The target is hydrogenase maturation factor HypA from Bacillota: MHEYPITEQIIKIAGDHCRKAHGSKVTKVSLVIGDYSGYVGESVQMYFDIISQDTICEGALVDITHVKPKLRCAKCGELFEKKPMTFDCPKCDGQGEPTEIGKEFYIESIEIE

The starting design is an 87-residue minibinder: NNSPEAQMIKHLELADIAQELAFQVMRKYPKEPEEEDEKEREAVVEEMAEIFIELFDKAYREKYGTDEDLEDFREAMLRLFLFLFLN

This is the structural model for those sequences.
């Protein structure tokens, strides 16, 4: 739902980069989006396709790399990917807590022509 | 203020809160769902979502002192909660 403003900003950033580099068109925007960022990559893609029309980014490929989150066991410190419906540590009887892995949201690269 | 940068900062702050609340809710429920009883599993998920919404709305109001944009952020953070739980 709230992907519209951030997608609008991505298009602005990519367009500004292209203009400063004296390009005529943005051809690809590569994003990294963590699954725990709270942003949905499919929504970003959908809004990009809509908002980029009539801009220097129109028709650009959007390439989204998703980052699977990792938890850290509060008891033993084990770093792991959780199983559905549980935060149980795979190594001990502790529970996982969130880490920064999976919270990513950034532009990795912009390709222009 | 309503700038895209201010909205992103607010979103990221609320995503952190939503994750913390999700962990609190999940610690109170069965760790391992029984595959055979889809109706029971769905009922537990619905109950957890209702508890999450109640906690989220309270935290939102406490942090921002208003209901402005609450419904929109609740929807986004409920998506995150359900993704966290189911995946």

The binder's first and third helices make most of the contacts. On the target, they reach from H2, E3 and Q9, across the loop from D35 to V40, to a largely nonpolar patch around L71, M85, F87 and P98. All structures and binding effects here are computed predictions, not measurements. Every swap is in the binder, and the starting design is the first running best.

Q: Do F23I and R41M together help or harm predicted binding?

A: Neither, really. In helix 1, F23 lies against the target's L71, F87, E97 and P98, while the smaller isoleucine reaches only F87. In helix 2, methionine meets target M85 just as arginine does. The contacts don't explain why the shorter reach is tolerated.

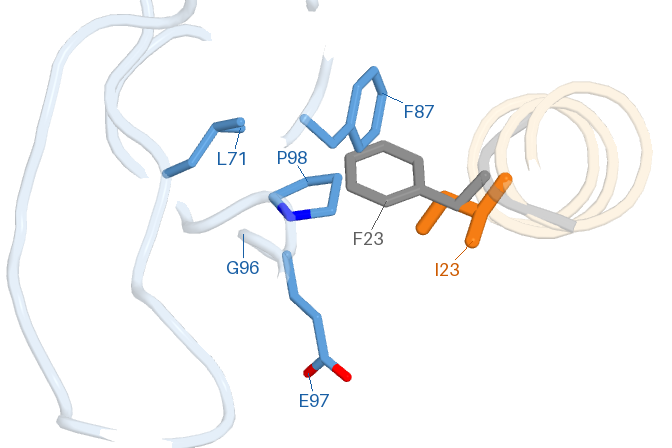
F23I beside target L71, F87, E97 and P98, with the old side chain gray, the new one orange and target residues blue. Here and below, any dashes link polar atoms that lie close in one sampled model; a bond that most other predictions lack is treated as absent in the text.

Q: Does the design with Q7F and M26V show enhanced predicted affinity over the running best?

A: No, diminished. Both swaps sit in helix 1. Q7 only grazes target P5, whereas phenylalanine rests on both H2 and P5. Valine at 26 keeps target F87 but loses M85. That lost packing may outweigh the gain, though neither swap is tested alone.

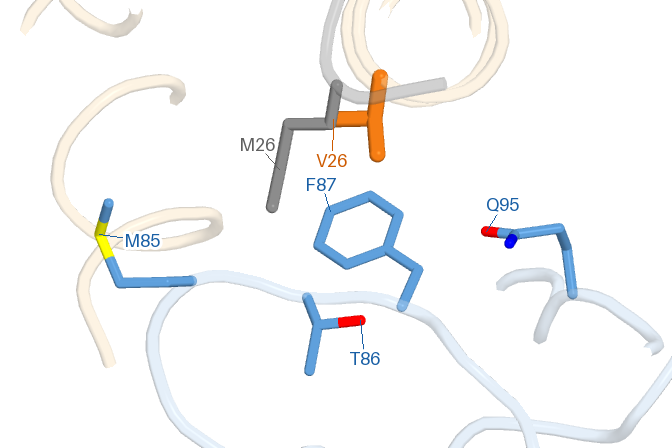
M26V with target M85, T86 and F87.

Q: Tighter or looser binding after F23Y and E75V?

A: Looser, by prediction. Tyrosine keeps target F87 and E97 but gives up L71 and P98, while binder L86 gains target M85. Position 75, in helix 3, has no lasting contact either way. The F23I design sheds more packing without penalty, so the cost may come from a hydroxyl in a greasy patch, or from valine's poor fit to a helix.

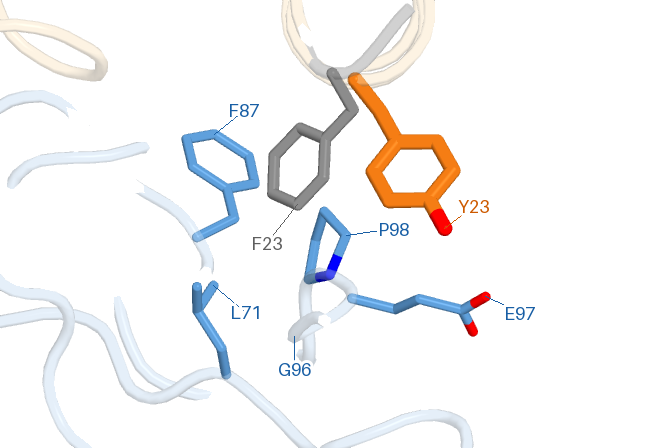
F23Y with target L71, F87, E97 and P98.

Q: Assume Q19V is introduced. Is binding predicted to drop?

A: No, it's predicted to rise sharply. Glutamine in helix 1 touches target Y36, and valine touches both Y36 and P98. A compact nonpolar side chain probably suits those two rings better than an amide. Elsewhere, binder L12 meets target Y39, and binder R27 and R79 hydrogen-bond to the target backbone at G96 and G38, respectively, although binder F83 leaves Y36. This design becomes the running best.

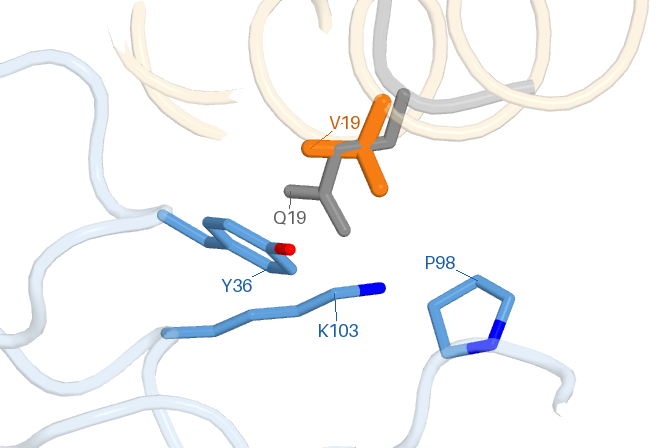
Q19V with target Y36, P98 and K103.

Q: Does F85V help or harm predicted binding?

A: It helps. At the end of helix 3, valine keeps phenylalanine's packing and backbone hydrogen bond with target M85, and a backbone hydrogen bond to target K82 also forms. Binder M26 gains target K82 and T86, and binder V45 gains M85, though R27 loses its bond to the target. The smaller side chain may let its neighbors settle closer. F85V joins Q19V in the running best.

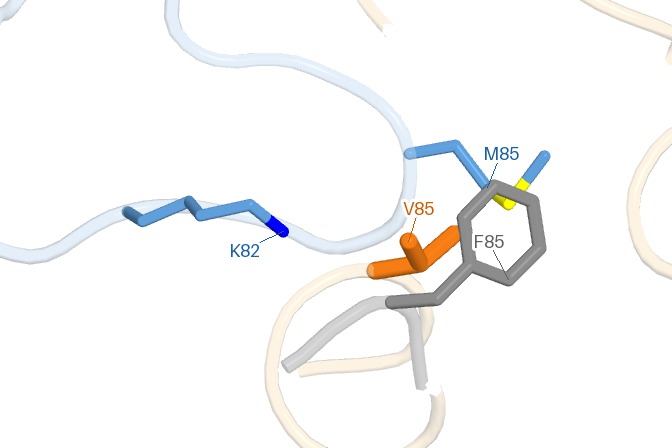
F85V with target K82 and M85.

Q: Does E35I enhance predicted affinity?

A: No, it's comparable. This binder loop position makes no stable contact with the target as either residue. Binder M26 slips off target M85 and T86 at no evident cost, and the running best stands.

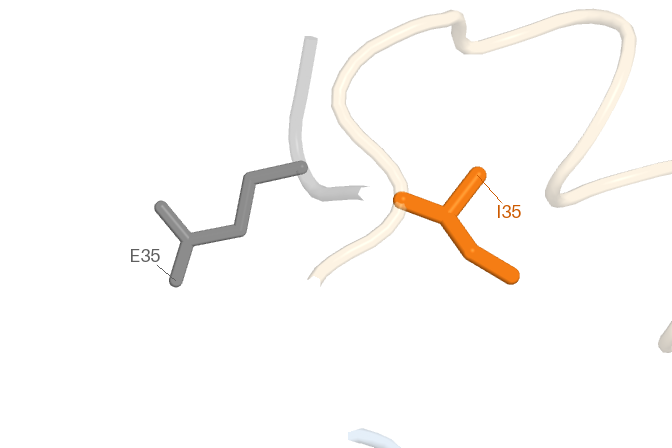
E35I, with no target residue close enough to draw.

Q: Tighter or looser predicted binding after H11M?

A: Neither, really. This helix 1 histidine hydrogen-bonds to target H2 and the backbone of S37 and G38. Methionine loses those bonds but still nestles against H2, G38 and Y39. Binder M8 gains target Y39, while binder A76 and L80 lose target H2 and G38, respectively. Filling the space may matter more here than the hydrogen bonds.

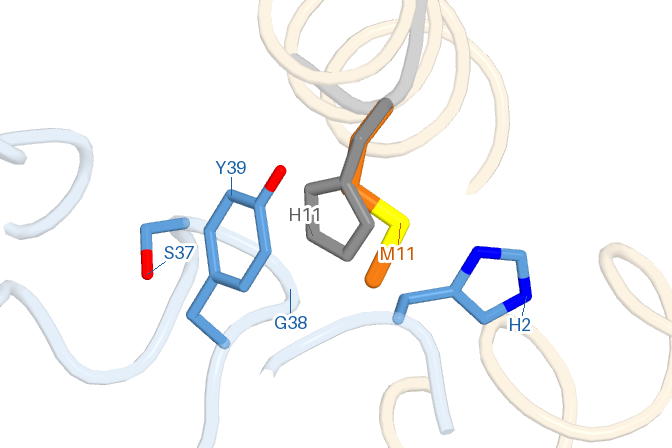
H11M with target H2, S37, G38 and Y39.

Q: Suppose E5S is introduced. Is binding predicted to drop?

A: No, it's predicted to stay level. Near the start of helix 1, glutamate leans on target Q9. With serine, a backbone hydrogen bond to Q9 replaces that contact, apparently an even trade.

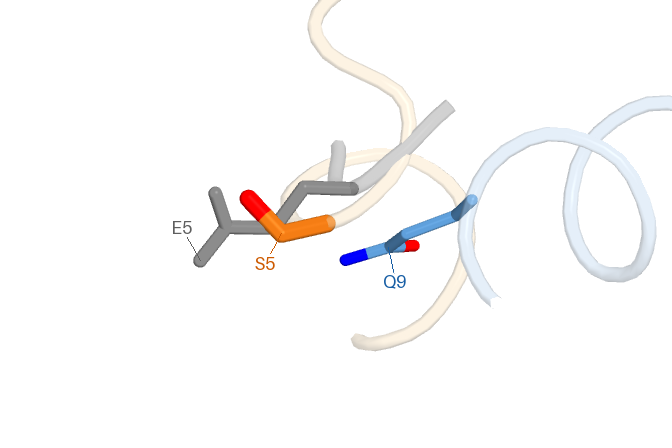
E5S with target Q9.

Q: Is F83T expected to help or harm binding?

A: Neither. The phenylalanine in helix 3 rests against target D35, and threonine lets that contact go. A nonpolar ring probably gains little from a charged aspartate, leaving little to lose.

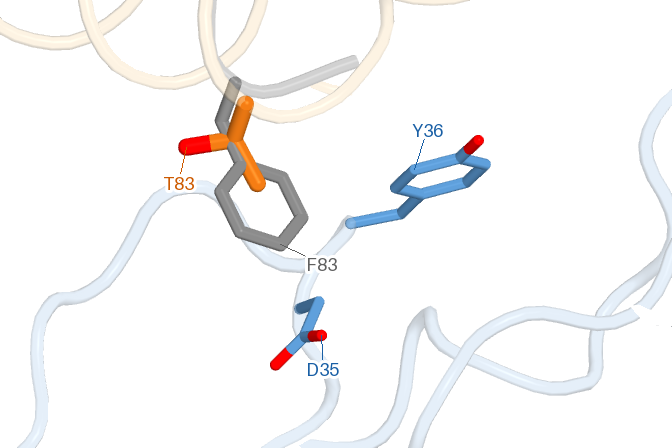
F83T with target D35 and Y36.

Q: Does the F73G design show enhanced computed affinity?

A: No, comparable. In helix 3, the ring presses against target H2, which glycine scarcely reaches. Binder H11 also loses its hydrogen bond to H2, suggesting that these contacts near the target's chain end contribute little.

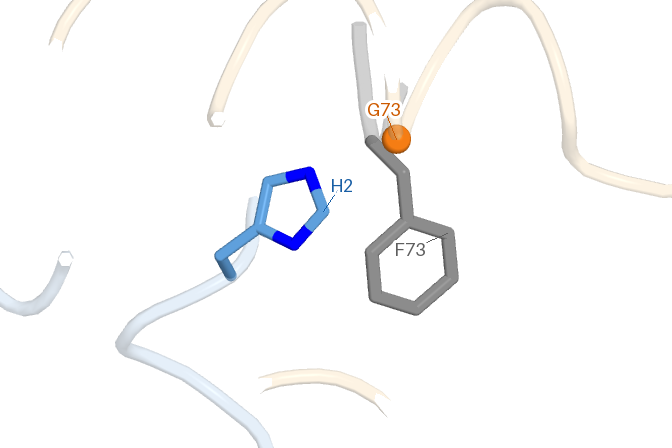
F73G with target H2.

Q: Tighter or looser binding after H11N and R79P?

A: Far looser, as modelled. Asparagine keeps only Y39 among histidine's target partners. In helix 3, R79 forms a salt bridge with target E3, hydrogen-bonds to the G38 backbone and lies against V40. Proline does none of this, and binder L80 loses target G38 too. Since proline also tends to break helices and H11M is tolerated, R79P is a plausible cause, but the pair cannot be separated.

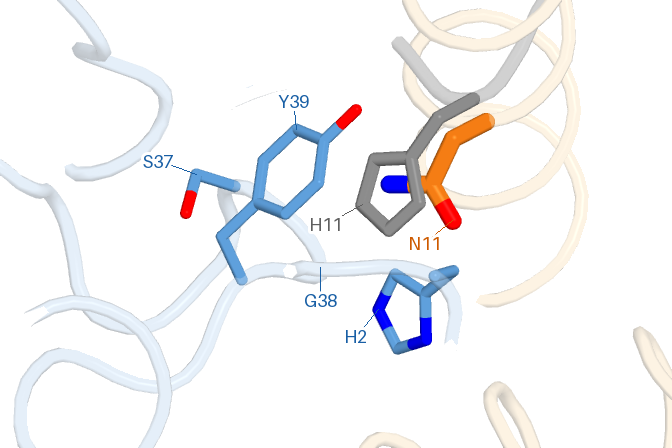
H11N with target H2, S37, G38 and Y39.

Q: With R27Q in place, is binding predicted to drop?

A: No, it's predicted to hold steady. Arginine and glutamine both touch target F87 from helix 1, so this contact seems not to need a positive charge.

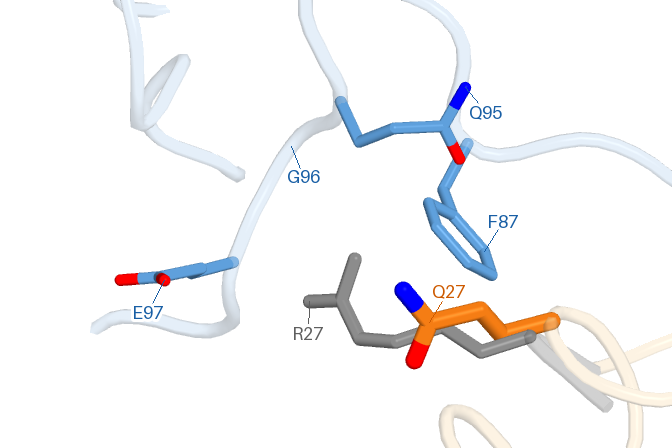
R27Q with target F87, Q95, G96 and E97.

Q: Do E32L and E35I together help or harm predicted binding?

A: They help. In the binder's loop, E32 only brushes target M85, while leucine settles against it, a natural pairing of nonpolar side chains. Position 35 still has no stable contact, and binder M26, V45 and V85 give up their packing on target M85. E35I alone changes little, so E32L probably drives the gain. Both swaps enter the running best.

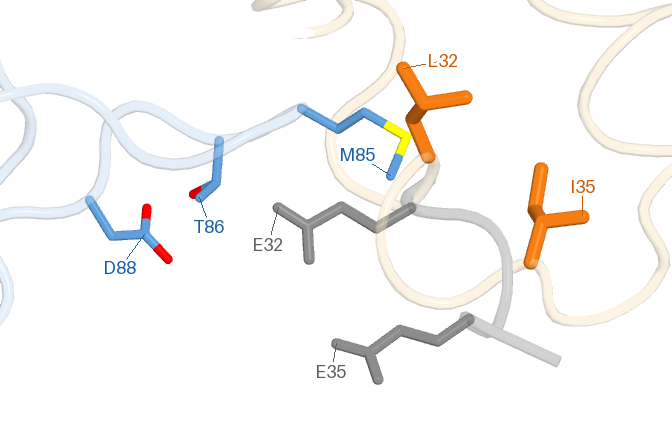
E32L and E35I with target M85, T86 and D88.

Q: Does E5S enhance predicted affinity over this new running best?

A: No, comparable. Here glutamate both touches and hydrogen-bonds to target Q9, while serine hardly meets it. As before, the glutamate appears dispensable.

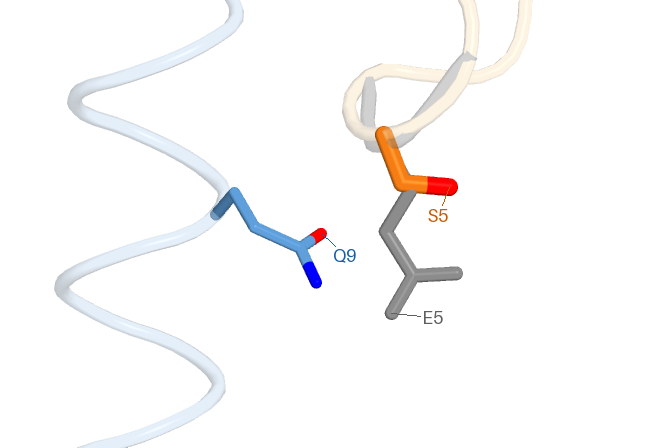
E5S beside target Q9.

Q: Tighter or looser predicted binding after M26W and L84E?

A: Looser. Tryptophan adds target M85 and T86 to methionine's K82 and F87, but binder P33 and R41 lose M85. In helix 3, L84 lies on target Y36 and makes a backbone hydrogen bond to K82. Glutamate keeps Y36, loses that bond and brings its negative charge close to target D35. Other contacts form, including binder F23 and V85 with target Y36. Charge repulsion is a likely cost, though crowding by tryptophan could also contribute.

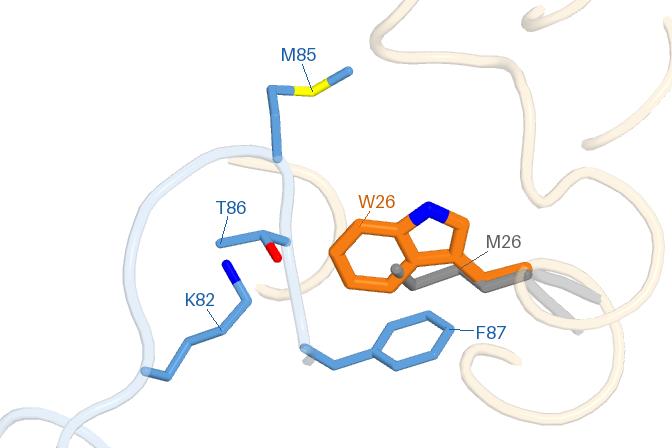
M26W with target K82, M85, T86 and F87.

Q: Assume F83Y is introduced. Is binding predicted to drop?

A: No, it's predicted to stay level. Tyrosine keeps the contact with target D35, adds a hydrogen bond to it and reaches Y36. Binder P4 and M26 also gain target P5 and M85, respectively. The new bond may merely replace one to water, and the running best is unchanged.

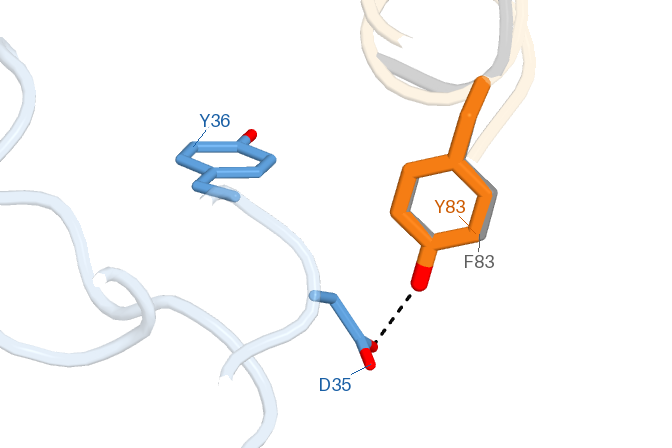
F83Y with target D35 and Y36.

The best design overall carries Q19V, E32L, E35I and F85V. It is predicted to bind far better than the start, with a confidently modelled interface.

Its sequence is: NNSPEAQMIKHLELADIAVELAFQVMRKYPKLPEIEDEKEREAVVEEMAEIFIELFDKAYREKYGTDEDLEDFREAMLRLFLFLVLN

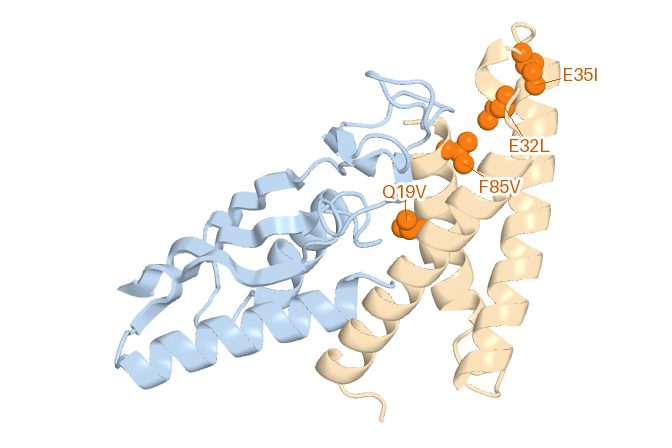
The whole final complex, with the target pale blue, the binder pale orange and side chains that differ from the start as orange spheres.

Against this target, the predictions favor modest nonpolar side chains in well-matched places: above all valine at binder position 19 against target Y36 and P98, then valine at 85 and probably leucine at 32, both beside target M85. The favored interface also keeps binder F23 and M26 on target F87, L80 and L84 on target Y36, and salt bridges from D16 and R79 to target K103 and E3, though none of these is tested alone. Binder positions 5, 27, 73 and 83 tolerate the swaps tried, and 11 accepts histidine or methionine.

The warnings all come from paired swaps, so they are less certain. The predictions disfavor designs with proline at 79 and asparagine at 11, a negative charge at 84 near target D35, valine or tryptophan at 26, or tyrosine at 23 with valine at 75. Extra contacts alone do not guarantee better predicted binding.